# Editing an antibody Fv against an Enterobacterales toxin

The target was a toxin from Enterobacterales: MYKLSELADEDIYNIASYTIRHFGVTQAKLYHENLAKVFELLAKNPELGAECNWICSDIRRFQYKKHGIYYITLSNDILISRVLHQSIDIDVQDFPEHE

The starting binder was an antibody Fv: VH: QVQLVQSGAEVKKPGASVKVSCKASGYTFYSYGMNWVRQAPGQGLEWMGWIVPGSGFTDYAQKVQGRVTMTADTSTSTAYMDLRSLRSDDTAVYYCARESYSRDGRLTMVWGQGTTVTVSS VL: DIVMTQTPLSLSVTPGQPASISCKSSQSYFYVFEKNNLYWYLQKPGQPPQLLIYEVSNRASGVPDRFSGSGSGTDFTLKISRVEAEDVGIYYCMQKFFTRKTFGQGTKVEIK

A model of the two together, with the target as the first chain:
Amino acid sequence: MYKLSELADEDIYNIASYTIRHFGVTQAKLYHENLAKVFELLAKNPELGAECNWICSDIRRFQYKKHGIYYITLSNDILISRVLHQSIDIDVQDFPEHE
Amino acid sequence: QVQLVQSGAEVKKPGASVKVSCKASGYTFYSYGMNWVRQAPGQGLEWMGWIVPGSGFTDYAQKVQGRVTMTADTSTSTAYMDLRSLRSDDTAVYYCARESYSRDGRLTMVWGQGTTVTVSS
Amino acid sequence: DIVMTQTPLSLSVTPGQPASISCKSSQSYFYVFEKNNLYWYLQKPGQPPQLLIYEVSNRASGVPDRFSGSGSGTDFTLKISRVEAEDVGIYYCMQKFFTRKTFGQGTKVEIK
Repeated sequence: MYKLSELADEDIYNIASYTIRHFGVTQAKLYHENLAKVFELLAKNPELGAECNWICSDIRRFQYKKHGIYYITLSNDILISRVLHQSIDIDVQDFPEHE
Repeated sequence: QVQLVQSGAEVKKPGASVKVSCKASGYTFYSYGMNWVRQAPGQGLEWMGWIVPGSGFTDYAQKVQGRVTMTADTSTSTAYMDLRSLRSDDTAVYYCARESYSRDGRLTMVWGQGTTVTVSS
Repeated sequence: DIVMTQTPLSLSVTPGQPASISCKSSQSYFYVFEKNNLYWYLQKPGQPPQLLIYEVSNRASGVPDRFSGSGSGTDFTLKISRVEAEDVGIYYCMQKFFTRKTFGQGTKVEIK
């Protein structure tokens, strides 16, 4: 099972907006359907992402197309913290935590 | 523990502005969006919008678009909601709220205590 | 924009009897990430809202198992198997679509 942080929701919304403007609604739908499948895959296999402990404890990163998917492991789930374009400087980004 | 403490009640005249504060404690303020929800007397809940404190990103409900500004001061862990050009139907209790997932994957919601804003002549 | 319609708007229940609240979403356009983004809140008199159910059917911490949520697509239901005095208040469904949140009108639950 995967959860989305509110910051990840914003990231996904911005990706949708960009994709619609440049490639149209059909491509945006396809990208988001595939992205959801990737989230499900990561929830079932959390170790697929590389450890990124230099950002935050327990954070992992999985590359999907032009975006890095940043997530943390919960007891039985993952929390998708951010979905950031590969060109973004991650040193200046904020990453949601669990409580 | 996570707490959201809001500013005190306000009485305003039509056409004025109000700025409600929401001071957060017990969590990393940058890491979570802050939602604002209001409730007019005898009415249901109405989502007004939210802010991402780190980036400053905001999204507002259409009904208040153009009259509301949400801001955050990360040095004081305080979110603000500024509502301008007040009308009598802006009389409501205003809440800030933040969601998070616990380590066991359960959703946690924390609400401020509410701020009563009364708009009357 | 999403419209959330609750029925009934008011419900008077004999203690110990079941109650059922329906929530229908106008949202048919947004289905990839929002399929599990339906929430139920209880607002007791004089209090902020309290989360009861998240993601359609998951009980929040401390919520008794007499509360259950179900549904899919545009149609969702909250059930209370045995209404108790502490269950009095206004129940709201809420749907989250990306960052936007839309509440139903509320259902007032009272004890007969």

Binder residues carry H: for the heavy chain or L: for the light chain, and target residues have no prefix. Numbering runs sequentially along each chain. Every structure and binding outcome here was predicted computationally, and none was measured.

## The site

The starting Fv lay across an acidic helix bearing E6, D9 and E10. L:K101 formed a salt bridge with E6 and L:K96 with D9, while H:W50 rested against E6 and E10. Nearby, L:F33 occupied a largely hydrophobic patch that included I12, A36 and F39. The heavy-chain loops also reached the loop around S75 and the target's C-terminal tail, from D94 to E99.

Each mutant was built on, and compared with, the best design so far, called the template.

## H:F57H

H:F57H, in CDR-H2, was predicted to impair binding. The phenylalanine had packed against E10, and with histidine the Fv could not be placed confidently. The smaller, more polar ring may have covered the glutamate less well, but there were no reliable new contacts to confirm that.

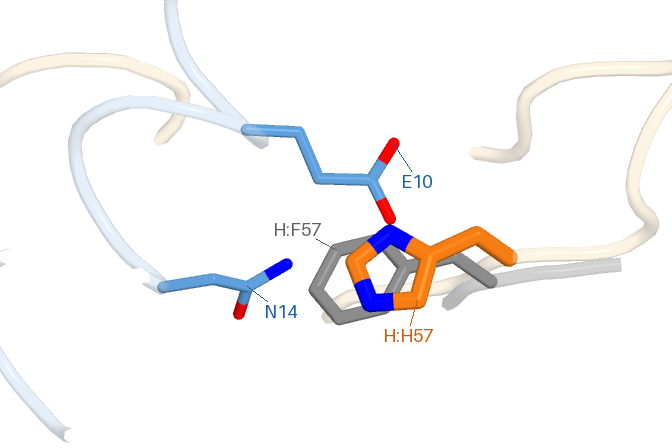
H:F57H overlaid on the template's pose near E10 and N14, with the old side chain gray, the new one orange and target residues blue. The close-ups each come from a single predicted structure, whose polar contacts are dashed; a bond that most other predictions lack is treated as absent in the text.

## H:F57N and L:F98Y

Pairing H:F57N with L:F98Y, in CDR-L3, improved the modelled interface, and both edits entered the template. Each new residue kept its predecessor's partners: H:N57 lay against E10, and L:Y98 against I12 and Y13. Elsewhere, H:Y32 gained contact with P96 and L:F33 with L4. Both edits added polar groups that may suit a partly exposed helix, but neither could be credited alone.

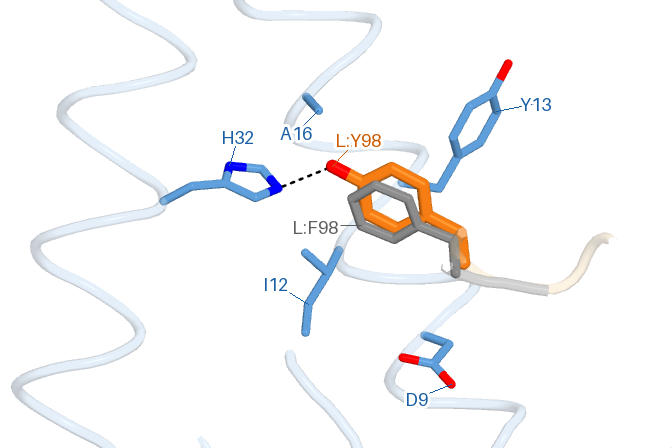
L:F98Y with target residues D9, I12, Y13, A16 and H32.

## H:Y30T

Computed binding went up with H:Y30T in CDR-H1, and the edit was carried forward. Tyrosine had simply leaned on D94, whereas threonine made a hydrogen bond to it. A donor close to the backbone probably suited this carboxylate better than a long aromatic side chain. H:R103 also regained a hydrogen bond to target H98 seen in the starting design.

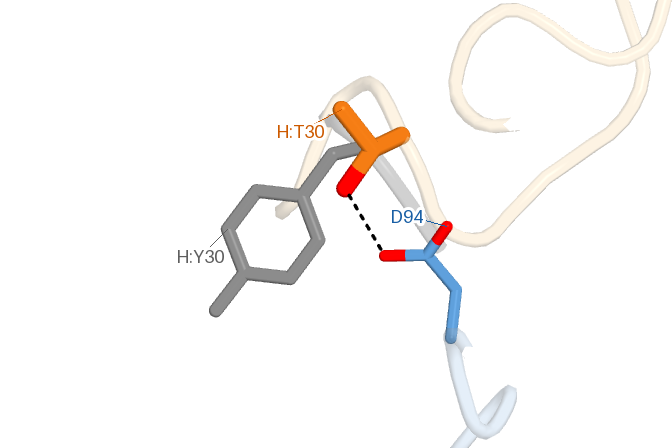
H:Y30T beside target D94.

## H:G54E

The CDR-H2 mutant H:G54E came out far behind in the prediction. Glycine had only grazed D94, and the glutamate version had no dependable binding orientation. Placing an acid beside an aspartate plausibly caused repulsion, although the loop may also have needed glycine's small size or backbone freedom.

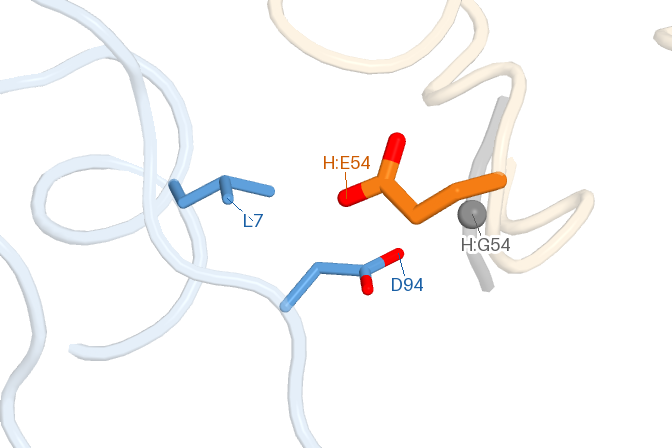
H:G54E with target L7 and D94.

## H:E99D

H:E99D, in CDR-H3, was computed to be strongly unfavorable. The binder's glutamate had packed against target E6 despite their like charges. The shorter aspartate held no consistent contact with the target, and the Fv adopted a different pose. Shortening the side chain probably sacrificed useful packing while keeping the negative charge. Even a conservative substitution can rearrange a modelled complex.

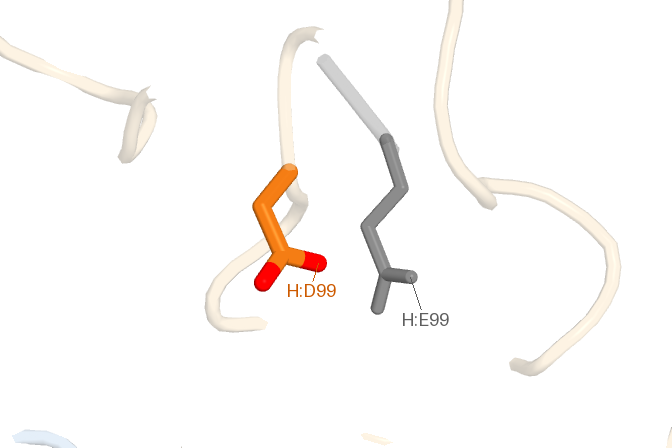
H:E99D, with the template overlaid on the mutant's pose and no target residue near enough to draw.

## H:G33K and H:V52N

The modelled interface deteriorated sharply when H:G33K in CDR-H1 was combined with H:V52N in CDR-H2. In the template, H:G33 sat just within reach of E6 and L7, and H:V52 packed against L7. The double mutant could not be positioned reliably. Lysine might look like a natural partner for E6, but it needs far more room than glycine. This mutant alone could not show which edit was responsible.

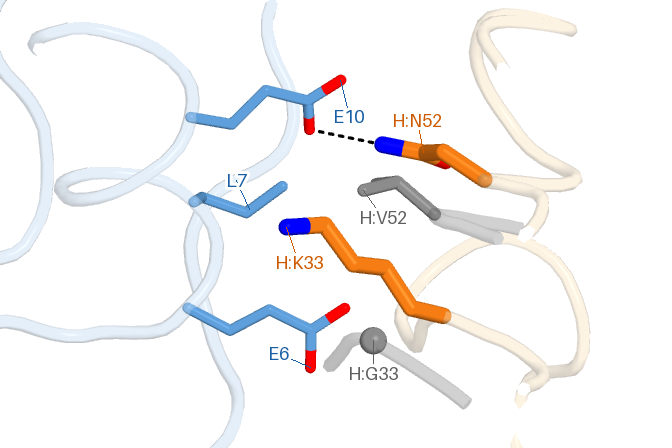
H:G33K and H:V52N with target E6, L7 and E10.

## H:S31L

With H:S31L in CDR-H1, computed binding went down. Serine had lightly brushed L7, D94, F95 and P96, while leucine pressed against D94 and E97. The closer contact put a hydrophobic group against acidic side chains, possibly shielding them from water without offering hydrogen bonds in return.

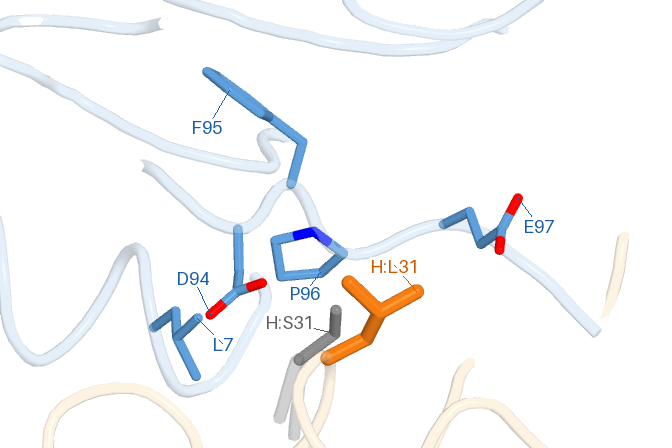
H:S31L among target L7, D94, F95, P96 and E97.

## H:G33N

H:G33N was predicted to impair binding severely. Glycine's glancing contact with E6 and L7 gave way to an uncertain placement of the whole Fv. Both mutants that added a side chain here had fared badly, suggesting that the position had little spare room or needed a backbone shape that glycine adopts most easily.

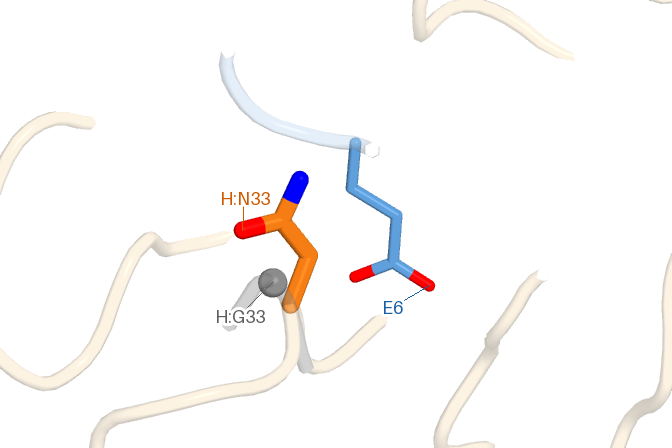
H:G33N next to target E6.

## H:V52G

Computed binding fell steeply with H:V52G. Valine had supplied a nonpolar contact with L7, and without it no trustworthy pose emerged. Removing the side chain probably left a gap against the helix, and may also have made CDR-H2 more flexible.

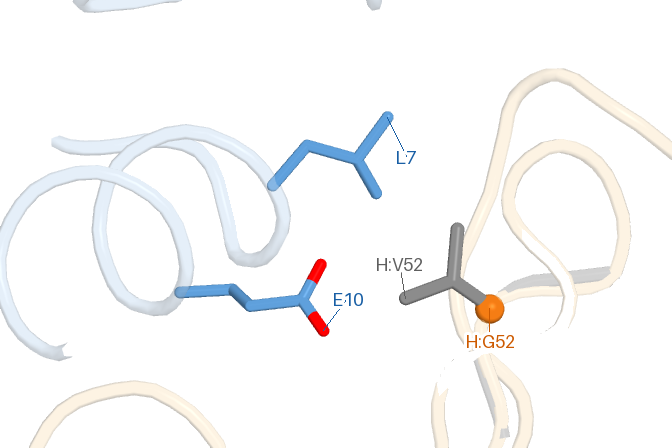
H:V52G overlaid on the template's pose, with target L7 and E10.

## L:Y54W and L:Y98Q

A mutant combining the framework edit L:Y54W with L:Y98Q finished far behind the template in the prediction. Tryptophan packed against K3, which the old tyrosine had scarcely reached. Glutamine, however, only skimmed D9 and Y13, whereas L:Y98 in the current template packed against I12, Y13 and H32 and hydrogen-bonded to that histidine.

Elsewhere, H:T30 gained packing with D94, and the H:G33 backbone gained a hydrogen bond to E6. Losing the aromatic contacts at L:98 may have outweighed these gains, though the two edits were not tested separately.

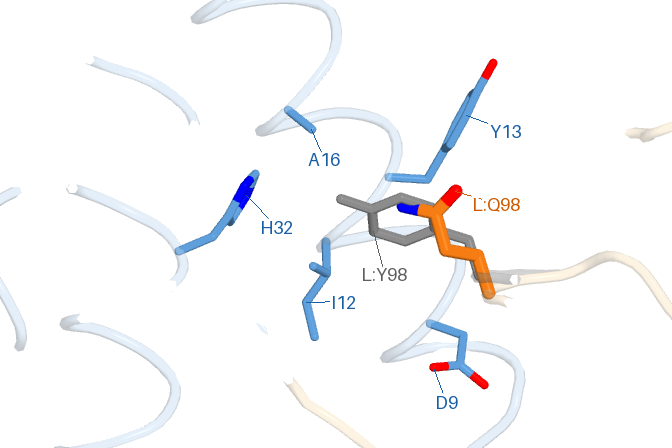
L:Y98Q with target D9, I12, Y13, A16 and H32.

## H:T30H

H:T30H left predicted binding essentially unchanged, so threonine stayed in the template. Histidine preserved the hydrogen bond to D94 and added packing against it. Taken with the original tyrosine, which offered packing alone, this suggested that the hydrogen bond mattered more than extra contact surface.

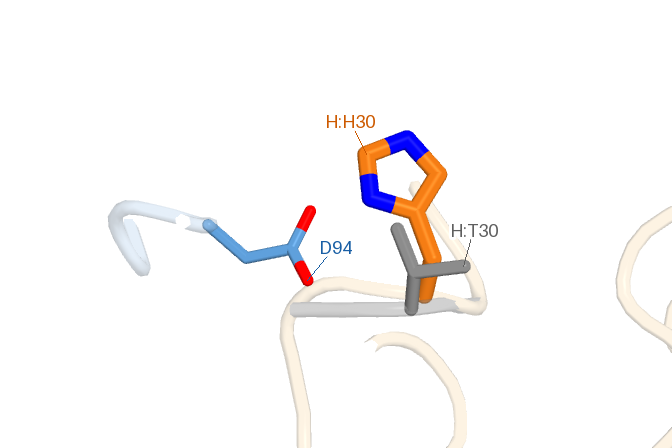
H:T30H beside target D94.

## L:Y98P

L:Y98P was computed to be unfavorable. Proline still met Y13, but gave up tyrosine's packing with I12 and H32 and its hydrogen bond to the histidine. In the heavy chain, H:N35 lost its hydrogen bond to E6. Proline was probably too compact to span both target helices, and its constrained backbone may have altered the loop.

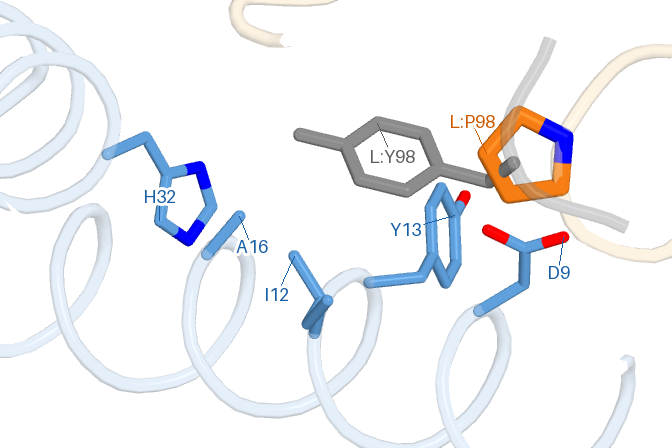
L:Y98P with target D9, I12, Y13, A16 and H32.

## H:S102G and H:R103N

Together, the CDR-H3 edits H:S102G and H:R103N were predicted to impair binding greatly. Serine had made only marginal contact with L74, H98 and E99. Arginine had been much more involved, with backbone hydrogen bonds to target S75 and E99, plus packing and a hydrogen bond with H98. The mutant's placement was too uncertain to assign contacts. Either the loss of arginine or a loop loosened by glycine could have contributed.

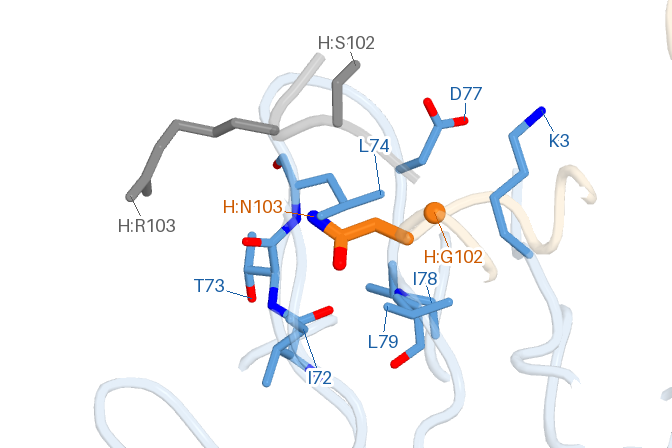
H:S102G and H:R103N overlaid on the template's pose, with target K3, I72, T73, L74, D77, I78 and L79.

## H:R103G

The modelled interface also deteriorated badly with the single edit H:R103G. Again no convincing pose replaced the contacts with S75, H98 and E99, this time with H:S102 intact. Glycine can form backbone hydrogen bonds too, so the arginine side chain probably mattered by engaging H98, by keeping the loop in a suitable shape, or both.

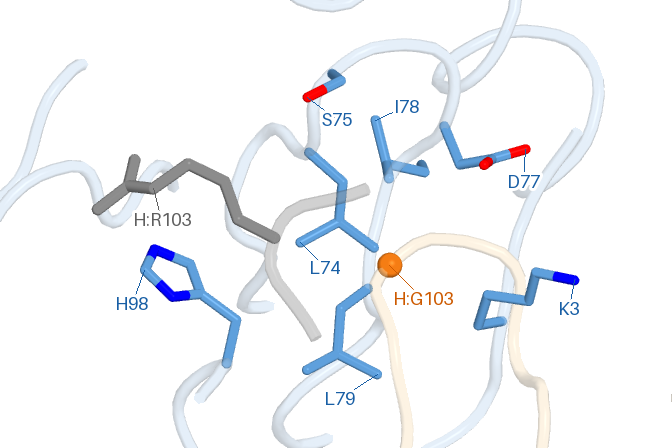
H:R103G overlaid on the template's pose, with target K3, L74, S75, D77, I78, L79 and H98.

## H:V52N

On its own, H:V52N came out far ahead in the prediction and joined the template. Asparagine retained valine's contact with L7 and added both packing and a hydrogen bond with E10. It appeared to fill the space that glycine had left empty while offering an amide to the neighboring acid.

Around it, H:W50 gained a hydrogen bond to E6 and H:S100 regained one to target E99. H:N57 stopped packing against E10, though it was hydrogen-bonded to that residue in the resulting model. This outcome pointed to H:G33K as the likely problem in the earlier double mutant.

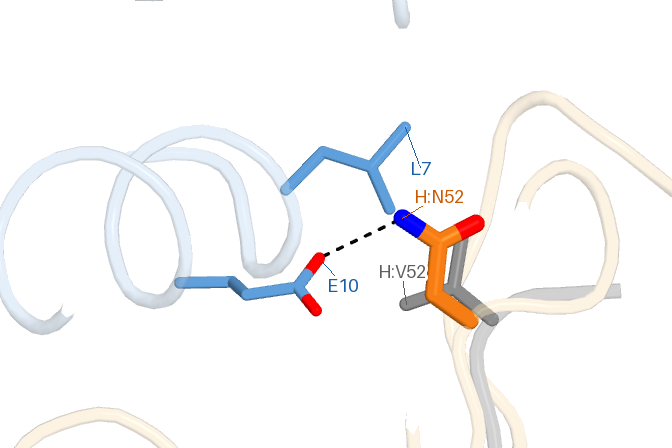
H:V52N with target L7 and E10.

## The final design

The best design carried H:Y30T, H:V52N, H:F57N and L:F98Y. Its predicted binding was far better than that of the starting Fv, and its interface was modelled with confidence.

Its sequence was: VH: QVQLVQSGAEVKKPGASVKVSCKASGYTFTSYGMNWVRQAPGQGLEWMGWINPGSGNTDYAQKVQGRVTMTADTSTSTAYMDLRSLRSDDTAVYYCARESYSRDGRLTMVWGQGTTVTVSS VL: DIVMTQTPLSLSVTPGQPASISCKSSQSYFYVFEKNNLYWYLQKPGQPPQLLIYEVSNRASGVPDRFSGSGSGTDFTLKISRVEAEDVGIYYCMQKFYTRKTFGQGTKVEIK

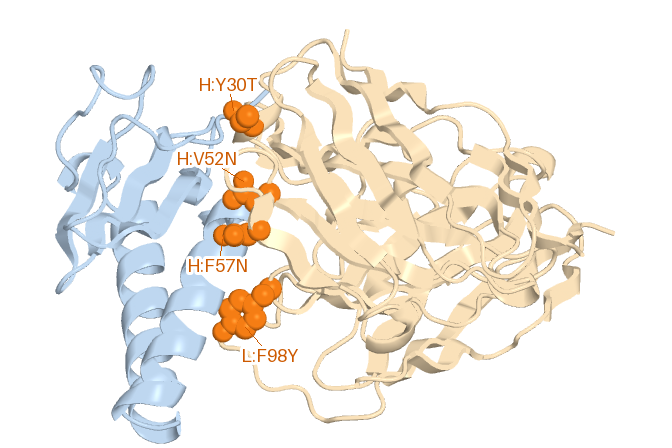
The final complex, with the target pale blue, the binder pale orange and the side chains that differ from the start as orange spheres.

## What this target wants from a binder

Along the acidic helix, the predictions favored hydrogen-bond donors that fit the available space. The clearest case was asparagine at H:52, which met both L7 and E10. H:N57 also bonded to E10, H:N35 and H:W50 bonded to E6, and L:K101 and L:K96 paired with E6 and D9.

At the tail, they favored a polar partner for D94 at H:30, with threonine and histidine about equal, and arginine at H:103. The salt bridge from H:R98 and the backbone bond from H:Y101 also held target E99, although those positions were never varied.

Across the two helices, the favored design used aromatic rings. L:Y98 covered I12 and Y13 and bonded to H32, while the unedited L:F33 filled the hydrophobic patch.

The predictions favored keeping glycine at H:33 and H:54, and glutamate over aspartate at H:99. They went against leucine at H:31 beside the acidic tail, histidine at H:57, proline at L:98, and stripping the side chain from H:52 or H:103.